# A helical minibinder against a bacterial UDP binding domain

A tryptophan on one of the target's strands offers a binder a broad aromatic ring to lean against. Nearby lie a second strand with accessible backbone groups, an arginine and a glutamate. The target is a bacterial UDP binding domain-containing protein, and the 94-residue minibinder meets it with two helices. All structures and effects on binding described here are computed, not measured.

Target sequence: VQLTVEALGGSAYKRNITVLGAAFKPHSDDVRDSPALDAAVRLHGLGAWVTVTDPAALDNARKRHPQLNYVNDLDEALCRADAVLVVTEWDQYRRELDPVHAASLTTGKVVVDGRNCLDSAAWRQAGWDYY

Starting design: GRLALLLAEDELENFKSNAKYYVKEVIEGKGKELDEDELDYIEWSIDNFAFRAKRLKPEEKKELKKRFKRILEDIEKESPEFAKQIKEAVEEVL

Modelled complex:
């Protein structure tokens, strides 16, 4: 959370933040003790406008944290984001998400890789501030 | 198309969930009205629904606005105070 705030220039207040992942781990819909959702809730508490996406766990995440926004479609979740935070290492984020394509959707070019699962060189080459 | 409908339904569920949360945790739990930041957030949720609804076919838009109205009626029964605070944002969608 603090790294995301710093990457946005010191404030997450009313910034659009897209969180990639809600499940505790890939191939699961389990959100119990999820660091992904903990991060999303903390950012929301700082006044951020948080959208969460996950291929399996959104129904469970919404039940547990009804104050967050959830969008199933990855491309639409990325639209208008000021920062992208990767917190569950799904293959669709680590292997299939093209950083050039993502850059065409977002407003900002800040990506915080909470799982060290992205190709940092590729993301930087596409213009992202990679953390 | 079908994606537009799914997105509008996501945003409607987001609004419903957000509203229930603020009624439960702030109005009922803390016994106070929503502050400016909390209102801005719920208005953002309403605006997201309105944005997605613009792209729907007329019959889909009519159906989803009916669901939105039903959610508002349920919320007003539970918390007239919350319904009063969001009245202007809701009227912009209708």
């Amino acid at each position: 959370v603090q790294l995301t705030v710093e990457a946005l220039g010191g404030s997450a207040y009313k910034r659009n933040i897209t969180v990639l992942g809600a499940a505790f781990k890939p191939h699961s819909d389990d959100v119990r003790d999820s660091p992904a959702l903990d991060a999303a809730v903390r950012l929301h508490g700082l006044g951020a406008w948080v959208t969460v996406t996950d291929p399996a766990a959104l129904d469970n995440a919404r039940k547990r944290h009804p104050q967050l926004n959830y969008v199933n479609d990855l491309d639409e979740a990325l639209c208008r984001a000021d920062a992208v935070l990767v917190v569950t290492e799904w293959d669709q984020y680590r292997r299939e998400l093209d950083p050039v394509h993502a850059a065409s959707l977002t407003t900002g070019k800040v990506v915080v890789d909470g799982r060290n699962c992205l190709d940092s060189a590729a993301w930087r080459q596409a213009g992202w501030d990679y953390y | 198309g079908r994606l537009a409908l799914l997105l509008a339904e996501d945003e409607l569920e987001n609004f419903k969930s957000n509203a229930k949360y603020y009624v439960k945790e702030v109005i009922e739990g803390k016994g106070k009205e929503l502050d400016e930041d909390e209102l801005d957030y719920i208005e953002w949720s309403i605006d997201n629904f309105a944005f997605r609804a613009k792209r729907l076919k007329p019959e889909e838009k009519k159906e989803l606005k009916k669901r939105f109205k039903r959610i508002l009626e349920d919320i007003e029964k539970e918390s007239p105070e919350f319904a009063k605070q969001i009245k202007e944002a809701v009227e912009e969608v209708l």

Each variant is made from the best design so far and compared with it.

## The first helix and the strand around target Tyr70

The first variant changes binder aspartate 10 to tryptophan and asparagine 14 to glutamine. Asp10 hydrogen-bonds to the backbone of target Asn72. Asn14 lies against target Asn69 and Tyr70, hydrogen-bonding to the Tyr70 backbone and to Arg62. Predicted binding is much weaker, and the binder cannot be placed reliably. A bulky ring or a longer amide could each disturb these bonds, but their effects cannot be separated.

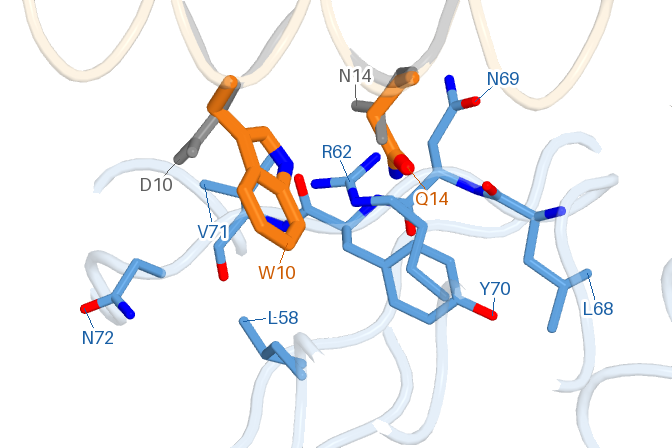
Aspartate 10 to tryptophan and asparagine 14 to glutamine, overlaid on the earlier pose near target Arg62, Tyr70 and Asn72, with old side chains gray, new ones orange and target residues blue. Dashes in these pictures mark polar contacts in a single prediction; the text follows the consensus of the predictions, so the two can differ.

Next, binder asparagine 14 to tyrosine alone replaces the amide that links target Arg62 and Tyr70. Predicted affinity falls sharply. No dependable pose emerges, probably because a large ring cannot fit where the short amide makes its bonds.

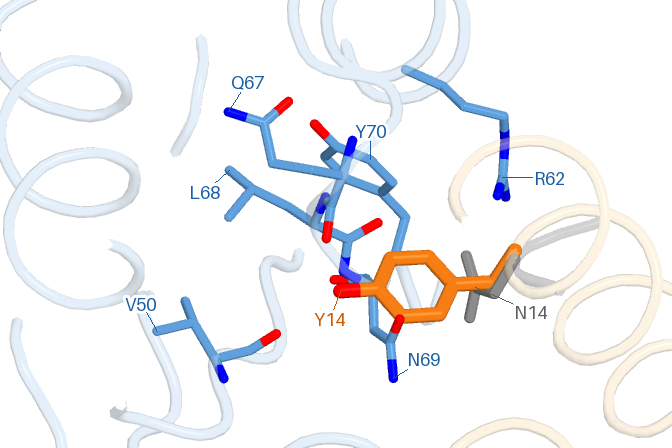
Asparagine 14 to tyrosine, overlaid on the earlier pose beside target Arg62, Asn69 and Tyr70.

Binder asparagine 14 to aspartate keeps the shape of that same linking residue while adding a charge. Predicted binding is weaker, with the pose uncertain. Aspartate could in principle pair with target Arg62, but it cannot donate a hydrogen bond, which the Tyr70 backbone may require.

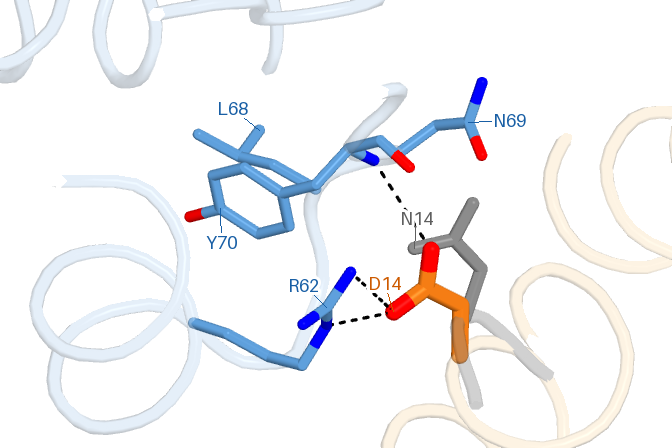
Asparagine 14 to aspartate, with target Arg62, Asn69 and Tyr70.

## The aromatic contacts and the loop at target Pro66

Two binder rings change together: tyrosine 21 to leucine and tryptophan 44 to leucine. Tyr21 rests against target Pro66 and Gln67, while Trp44, on the second helix, covers target Trp49 and Asn69. The result is a large fall in predicted affinity. No credible complex is modelled; the leucines may cover too little surface, though either could be responsible.

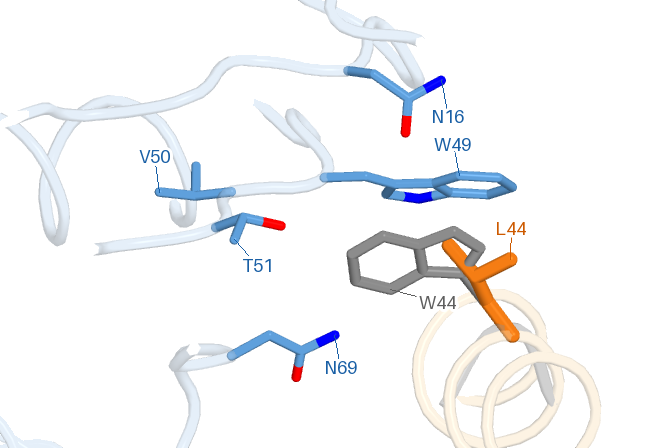
Tryptophan 44 to leucine, overlaid on the earlier pose near target Trp49 and Asn69.

Binder tyrosine 41 to isoleucine replaces a second-helix residue that touches target His44 and Trp49 and hydrogen-bonds to the Gln67 backbone. Predicted binding becomes far weaker, and the placement is unreliable. Isoleucine is short, branched and nonpolar, so it probably loses both the reach and the backbone bond.

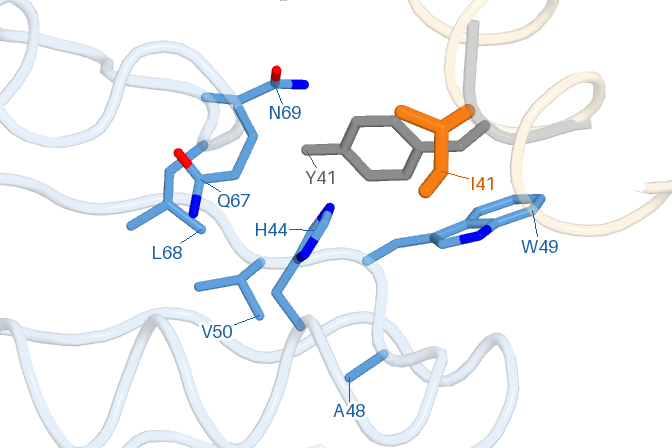
Tyrosine 41 to isoleucine, overlaid on the earlier pose among target His44, Trp49 and Gln67.

Another variant pairs binder asparagine 14 to glutamate with serine 17 to alanine. Asn14 bonds to target Arg62 and Tyr70, and Ser17, one turn along, sits against Arg62 and Pro66. Predicted affinity falls steeply, leaving no trustworthy pose. Losing the amide at 14 would fit the earlier results, but the alanine may contribute too.

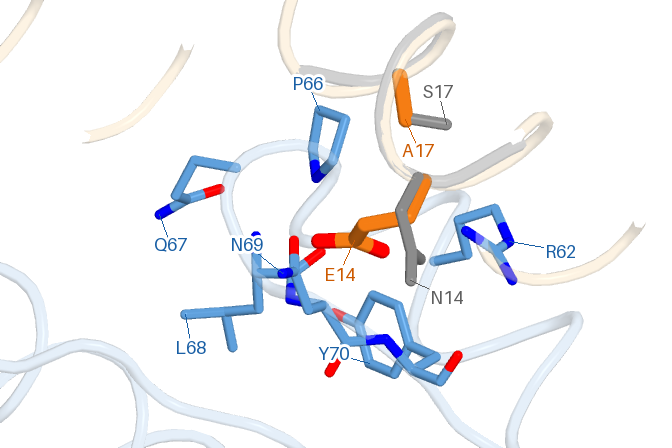
Asparagine 14 to glutamate and serine 17 to alanine, overlaid on the earlier pose near target Arg62, Pro66 and Tyr70.

Binder serine 17 to aspartate puts a negative charge on the small residue beside target Arg62 and Pro66. Predicted binding is weaker, and the docking is uncertain. Despite the nearby arginine, the spot may be too confined for a carboxylate, which is costly to strip of water.

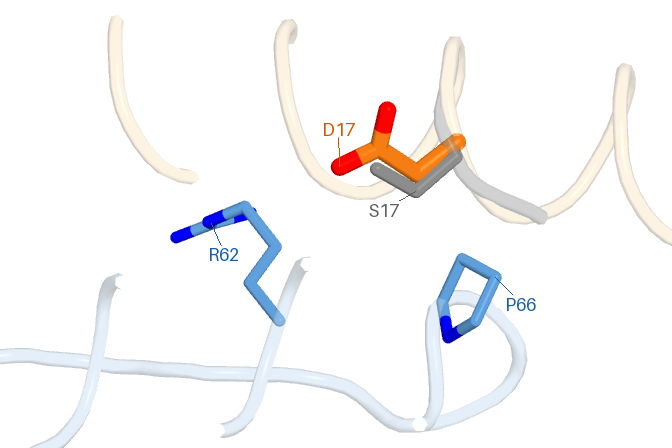
Serine 17 to aspartate, with target Arg62 and Pro66.

## Target Asp73, Arg62 and the surroundings of Trp49

Binder leucine 3 to histidine changes a residue at the start of the first helix that touches target Asp73. Predicted affinity rises, and this becomes the best design so far. His3 makes no consistent target contact, although binder Arg52 gains a hydrogen bond to the Glu76 backbone. A polar residue may suit this acidic edge better than leucine, but the contacts do not clearly explain the gain.

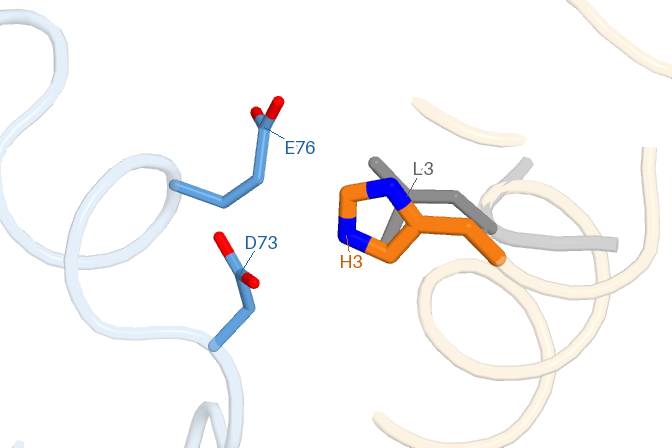
Leucine 3 to histidine, near target Asp73 and Glu76.

The following variant combines binder glutamate 13 to leucine with tyrosine 41 to glutamine. Glu13 lies against target Arg62 without a salt bridge; Tyr41 contacts target His44, Trp49 and the Gln67 backbone. Predicted binding is much stronger, and both mutations are carried forward.

Leu13 still touches Arg62, plausibly along its hydrocarbon stem. Gln41 keeps the His44 contact and bonds to the backbone of target Ala48 instead. Binder Asp40 now touches and hydrogen-bonds to target Trp49, and binder Trp44 reaches Val50. Meanwhile, binder Asn18 loses its bond to the Gln67 backbone, and Arg52 loses some contact with Glu76. Glutamine may let the second helix settle closer while still supplying a backbone bond, which isoleucine cannot, but neither mutation is tested alone.

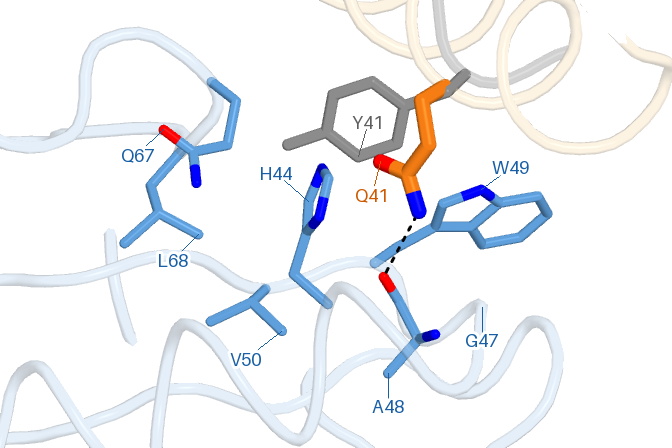
Tyrosine 41 to glutamine, with target His44, Ala48, Trp49 and Gln67.

## Both helices across the middle of the site

Binder asparagine 14 to threonine comes with tryptophan 44 to methionine. In the best design so far, Asn14 hydrogen-bonds to target Arg62, Asn69 and the Tyr70 backbone, while Trp44 spans target Trp49, Val50 and Asn69. Predicted affinity falls a long way, and no convincing pose is found. Threonine probably cannot reproduce the amide's network, though the lost ring may matter as well.

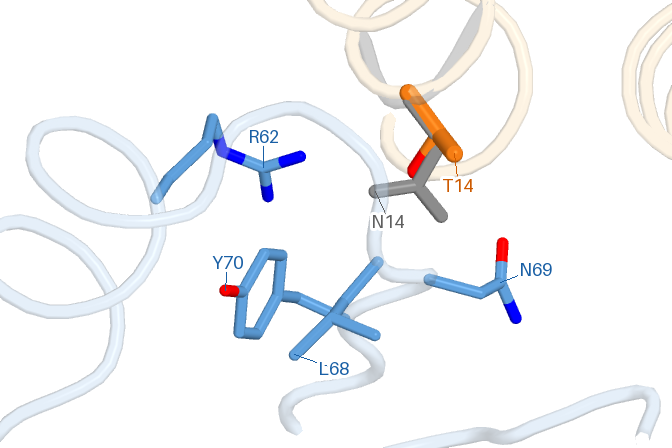
Asparagine 14 to threonine, overlaid on the earlier pose beside target Arg62, Asn69 and Tyr70.

Binder aspartate 37 to phenylalanine replaces a second-helix residue that touches and hydrogen-bonds to target Tyr13. Predicted binding is essentially unchanged, and Asp37 stays. Phe37 gives up Tyr13 and only grazes target Gly45, suggesting that the original bond contributes little.

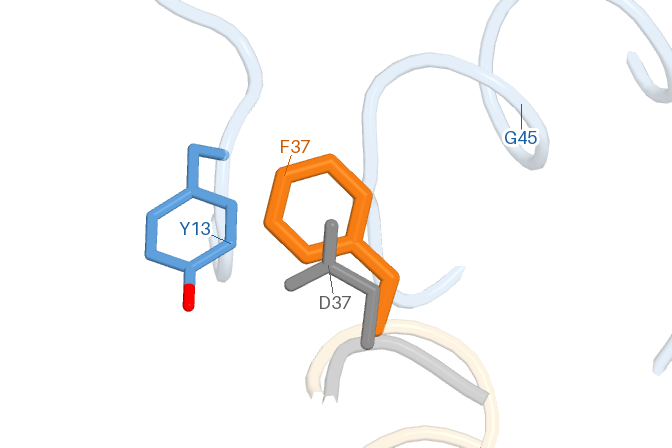
Aspartate 37 to phenylalanine, with target Tyr13 and Gly45.

On the first helix, binder asparagine 18 to methionine alters a residue that rests against target Gln67 and hydrogen-bonds to the backbones of Pro66 and Leu68. Predicted affinity falls. Met18 retains only the main-chain bond to Pro66. New contacts elsewhere, including one from binder Trp44 to target Asn16, apparently cannot make up for the amide's grip on the loop.

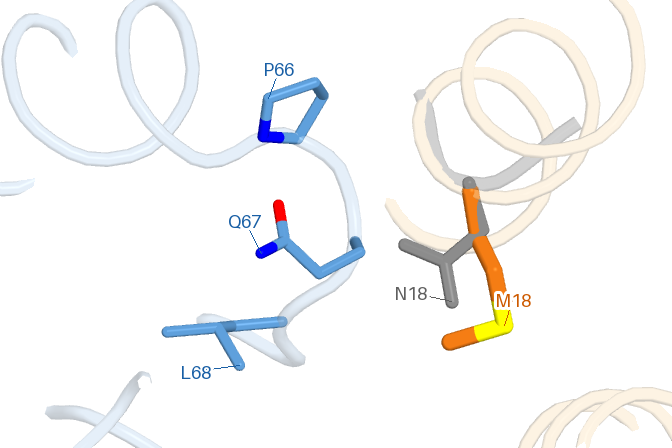
Asparagine 18 to methionine, beside target Pro66, Gln67 and Leu68.

Binder glutamine 41 to histidine is combined with tryptophan 44 to threonine. Gln41 contacts target His44 and the Ala48 backbone, and Trp44 covers target Trp49, Val50 and Asn69. This variant has weaker predicted binding. His41 touches His44 and Trp49 but lacks the backbone bond, and Thr44 reaches only Trp49. On the first helix, Asp10 and Asn18 each gain a hydrogen bond, while Asn14 and Asn18 lose other contacts. The missing backbone bond, the reduced coverage or both could account for the decline.

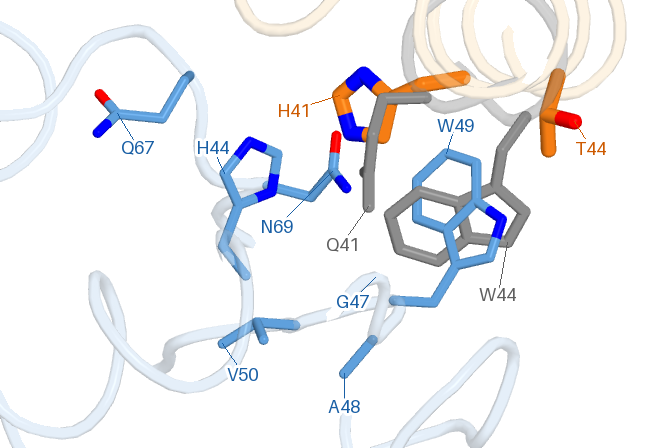
Glutamine 41 to histidine and tryptophan 44 to threonine, near target His44, Ala48, Trp49 and Asn69.

Binder tryptophan 44 to arginine, on its own, removes the ring lying over target Trp49, Val50 and Asn69. Predicted affinity holds about level, and the mutation is not kept. Arg44 lies against Trp49 and hydrogen-bonds to target Asn16; binder Asp10 gains a bond to Asn72 as binder Asn14 loses one to Asn69. Arginine's long chain and flat, charged tip often pair well with aromatic rings, which may explain why it can stand in.

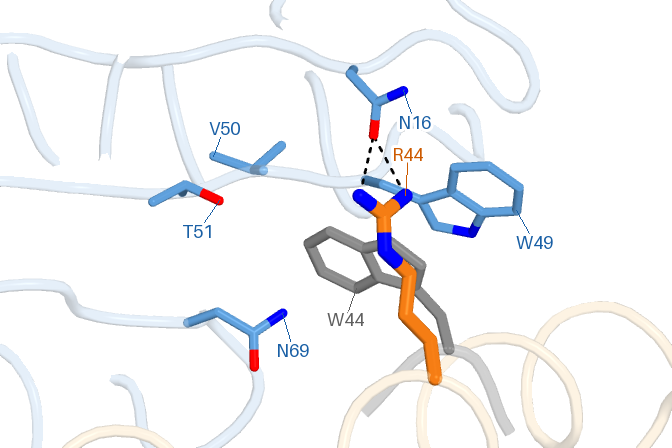
Tryptophan 44 to arginine, with target Asn16, Trp49 and Asn69.

## The charged edges and target Asn72

Binder histidine 3 to glutamine changes a residue that, in the best design so far, now touches target Asp73. There is no appreciable change in predicted binding, so His3 remains. Gln3 hydrogen-bonds to Asp73, but a bond at the edge of an interface competes with water and may add little.

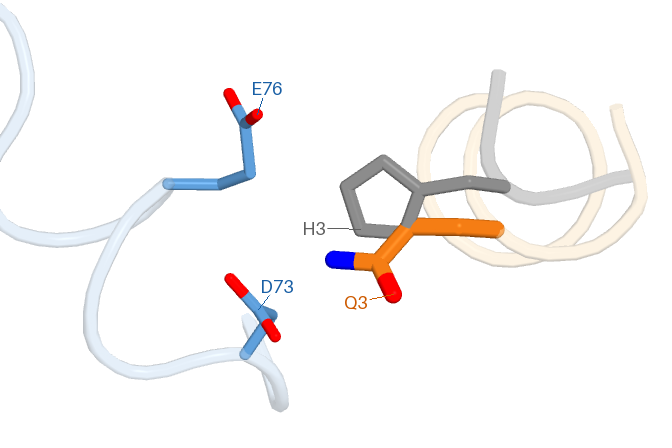
Histidine 3 to glutamine, near target Asp73 and Glu76.

Binder aspartate 40 to lysine reverses the charge of a residue that forms a salt bridge with target Lys14 and both touches and hydrogen-bonds to Trp49. Predicted binding is far weaker. Lys40 merely lies against Lys14, with both polar interactions gone, and the like charges probably repel.

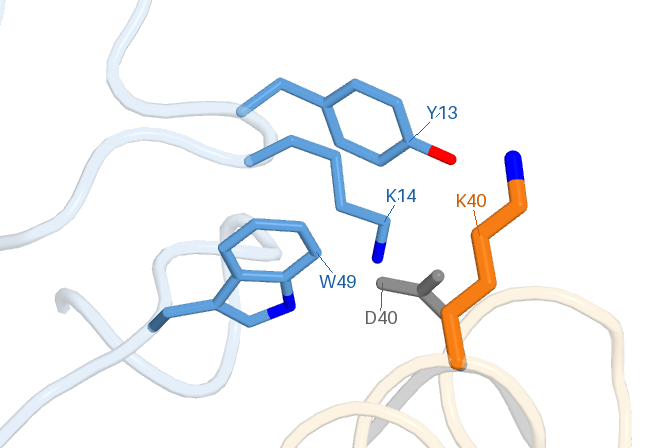
Aspartate 40 to lysine, with target Tyr13, Lys14 and Trp49.

Binder histidine 3 to glutamine returns, now with arginine 52 to phenylalanine. His3 touches target Asp73, while Arg52, on the second helix, forms a salt bridge with target Glu76. Predicted affinity falls heavily, and the complex cannot be modelled with confidence. Since Gln3 alone makes little difference, the likely cause is Phe52, which offers the glutamate no charged partner.

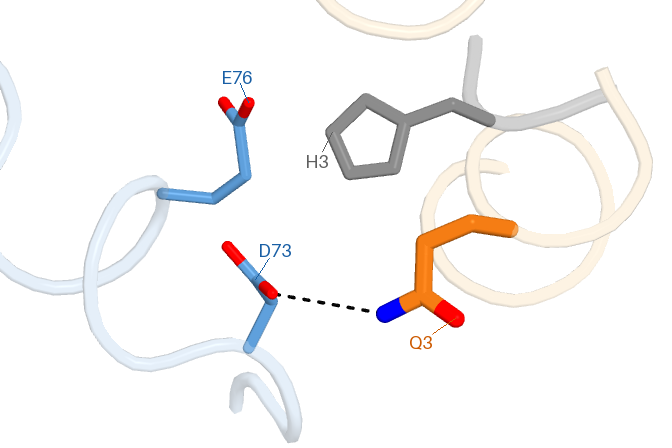
Histidine 3 to glutamine in the variant that also carries Phe52, near target Asp73 and Glu76.

Binder aspartate 10 to glutamate lengthens a side chain that now only brushes target Tyr70, Val71 and Asn72. Predicted binding is stronger, and the mutation is kept. Glu10 lies against all three and hydrogen-bonds to the Asn72 backbone, while binder Arg52 regains close contact with Glu76. The extra methylene seems to supply the reach that aspartate lacks.

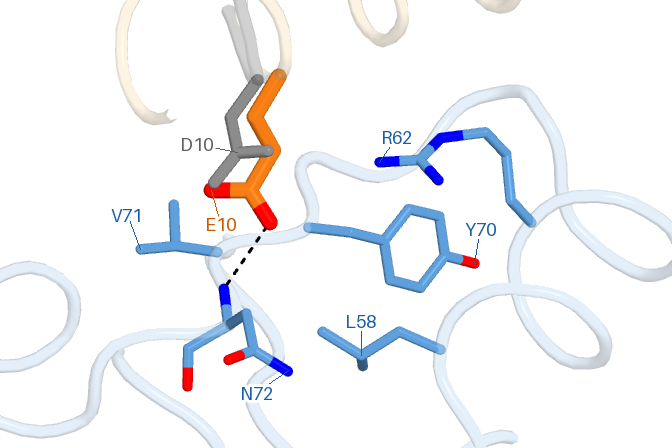
Aspartate 10 to glutamate, beside target Tyr70, Val71 and Asn72.

## What the target asks of a binder

The best design overall carries His3, Glu10, Leu13 and Gln41. Its predicted binding is much stronger than that of the starting design, and its interface is modelled with confidence.

Final design: GRHALLLAEEELLNFKSNAKYYVKEVIEGKGKELDEDELDQIEWSIDNFAFRAKRLKPEEKKELKKRFKRILEDIEKESPEFAKQIKEAVEEVL

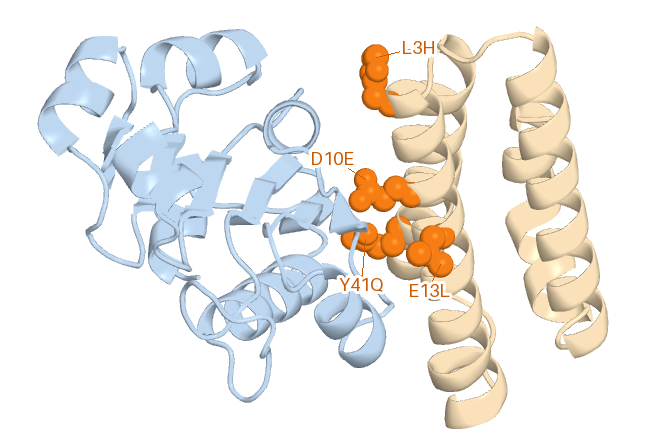
The final complex, with the target pale blue, the binder pale orange and side chains that differ from the start shown as orange spheres.

On the binder's first helix, the predictions favor polar side chains of the right length to reach the target's backbone: Glu10 for Asn72, Asn14 for Tyr70 and Asn18 for the Pro66 loop. Every variant that replaces Asn14 has weaker predicted binding. They also favor keeping the small, uncharged Ser17, and histidine or glutamine at binder position 3.

On the second helix, they favor Asp40 opposite target Lys14, Arg52 opposite target Glu76, and tryptophan or arginine at binder position 44 over target Trp49. Gln41, bonded to the target's backbone, is favored together with Leu13 against target Arg62, while binder position 37 appears tolerant.

The changes to avoid, by these predictions, are replacing the amides at binder positions 14 and 18, aspartate at 17, isoleucine at 41, a positive charge at 40 and, probably, losing the positive charge at 52.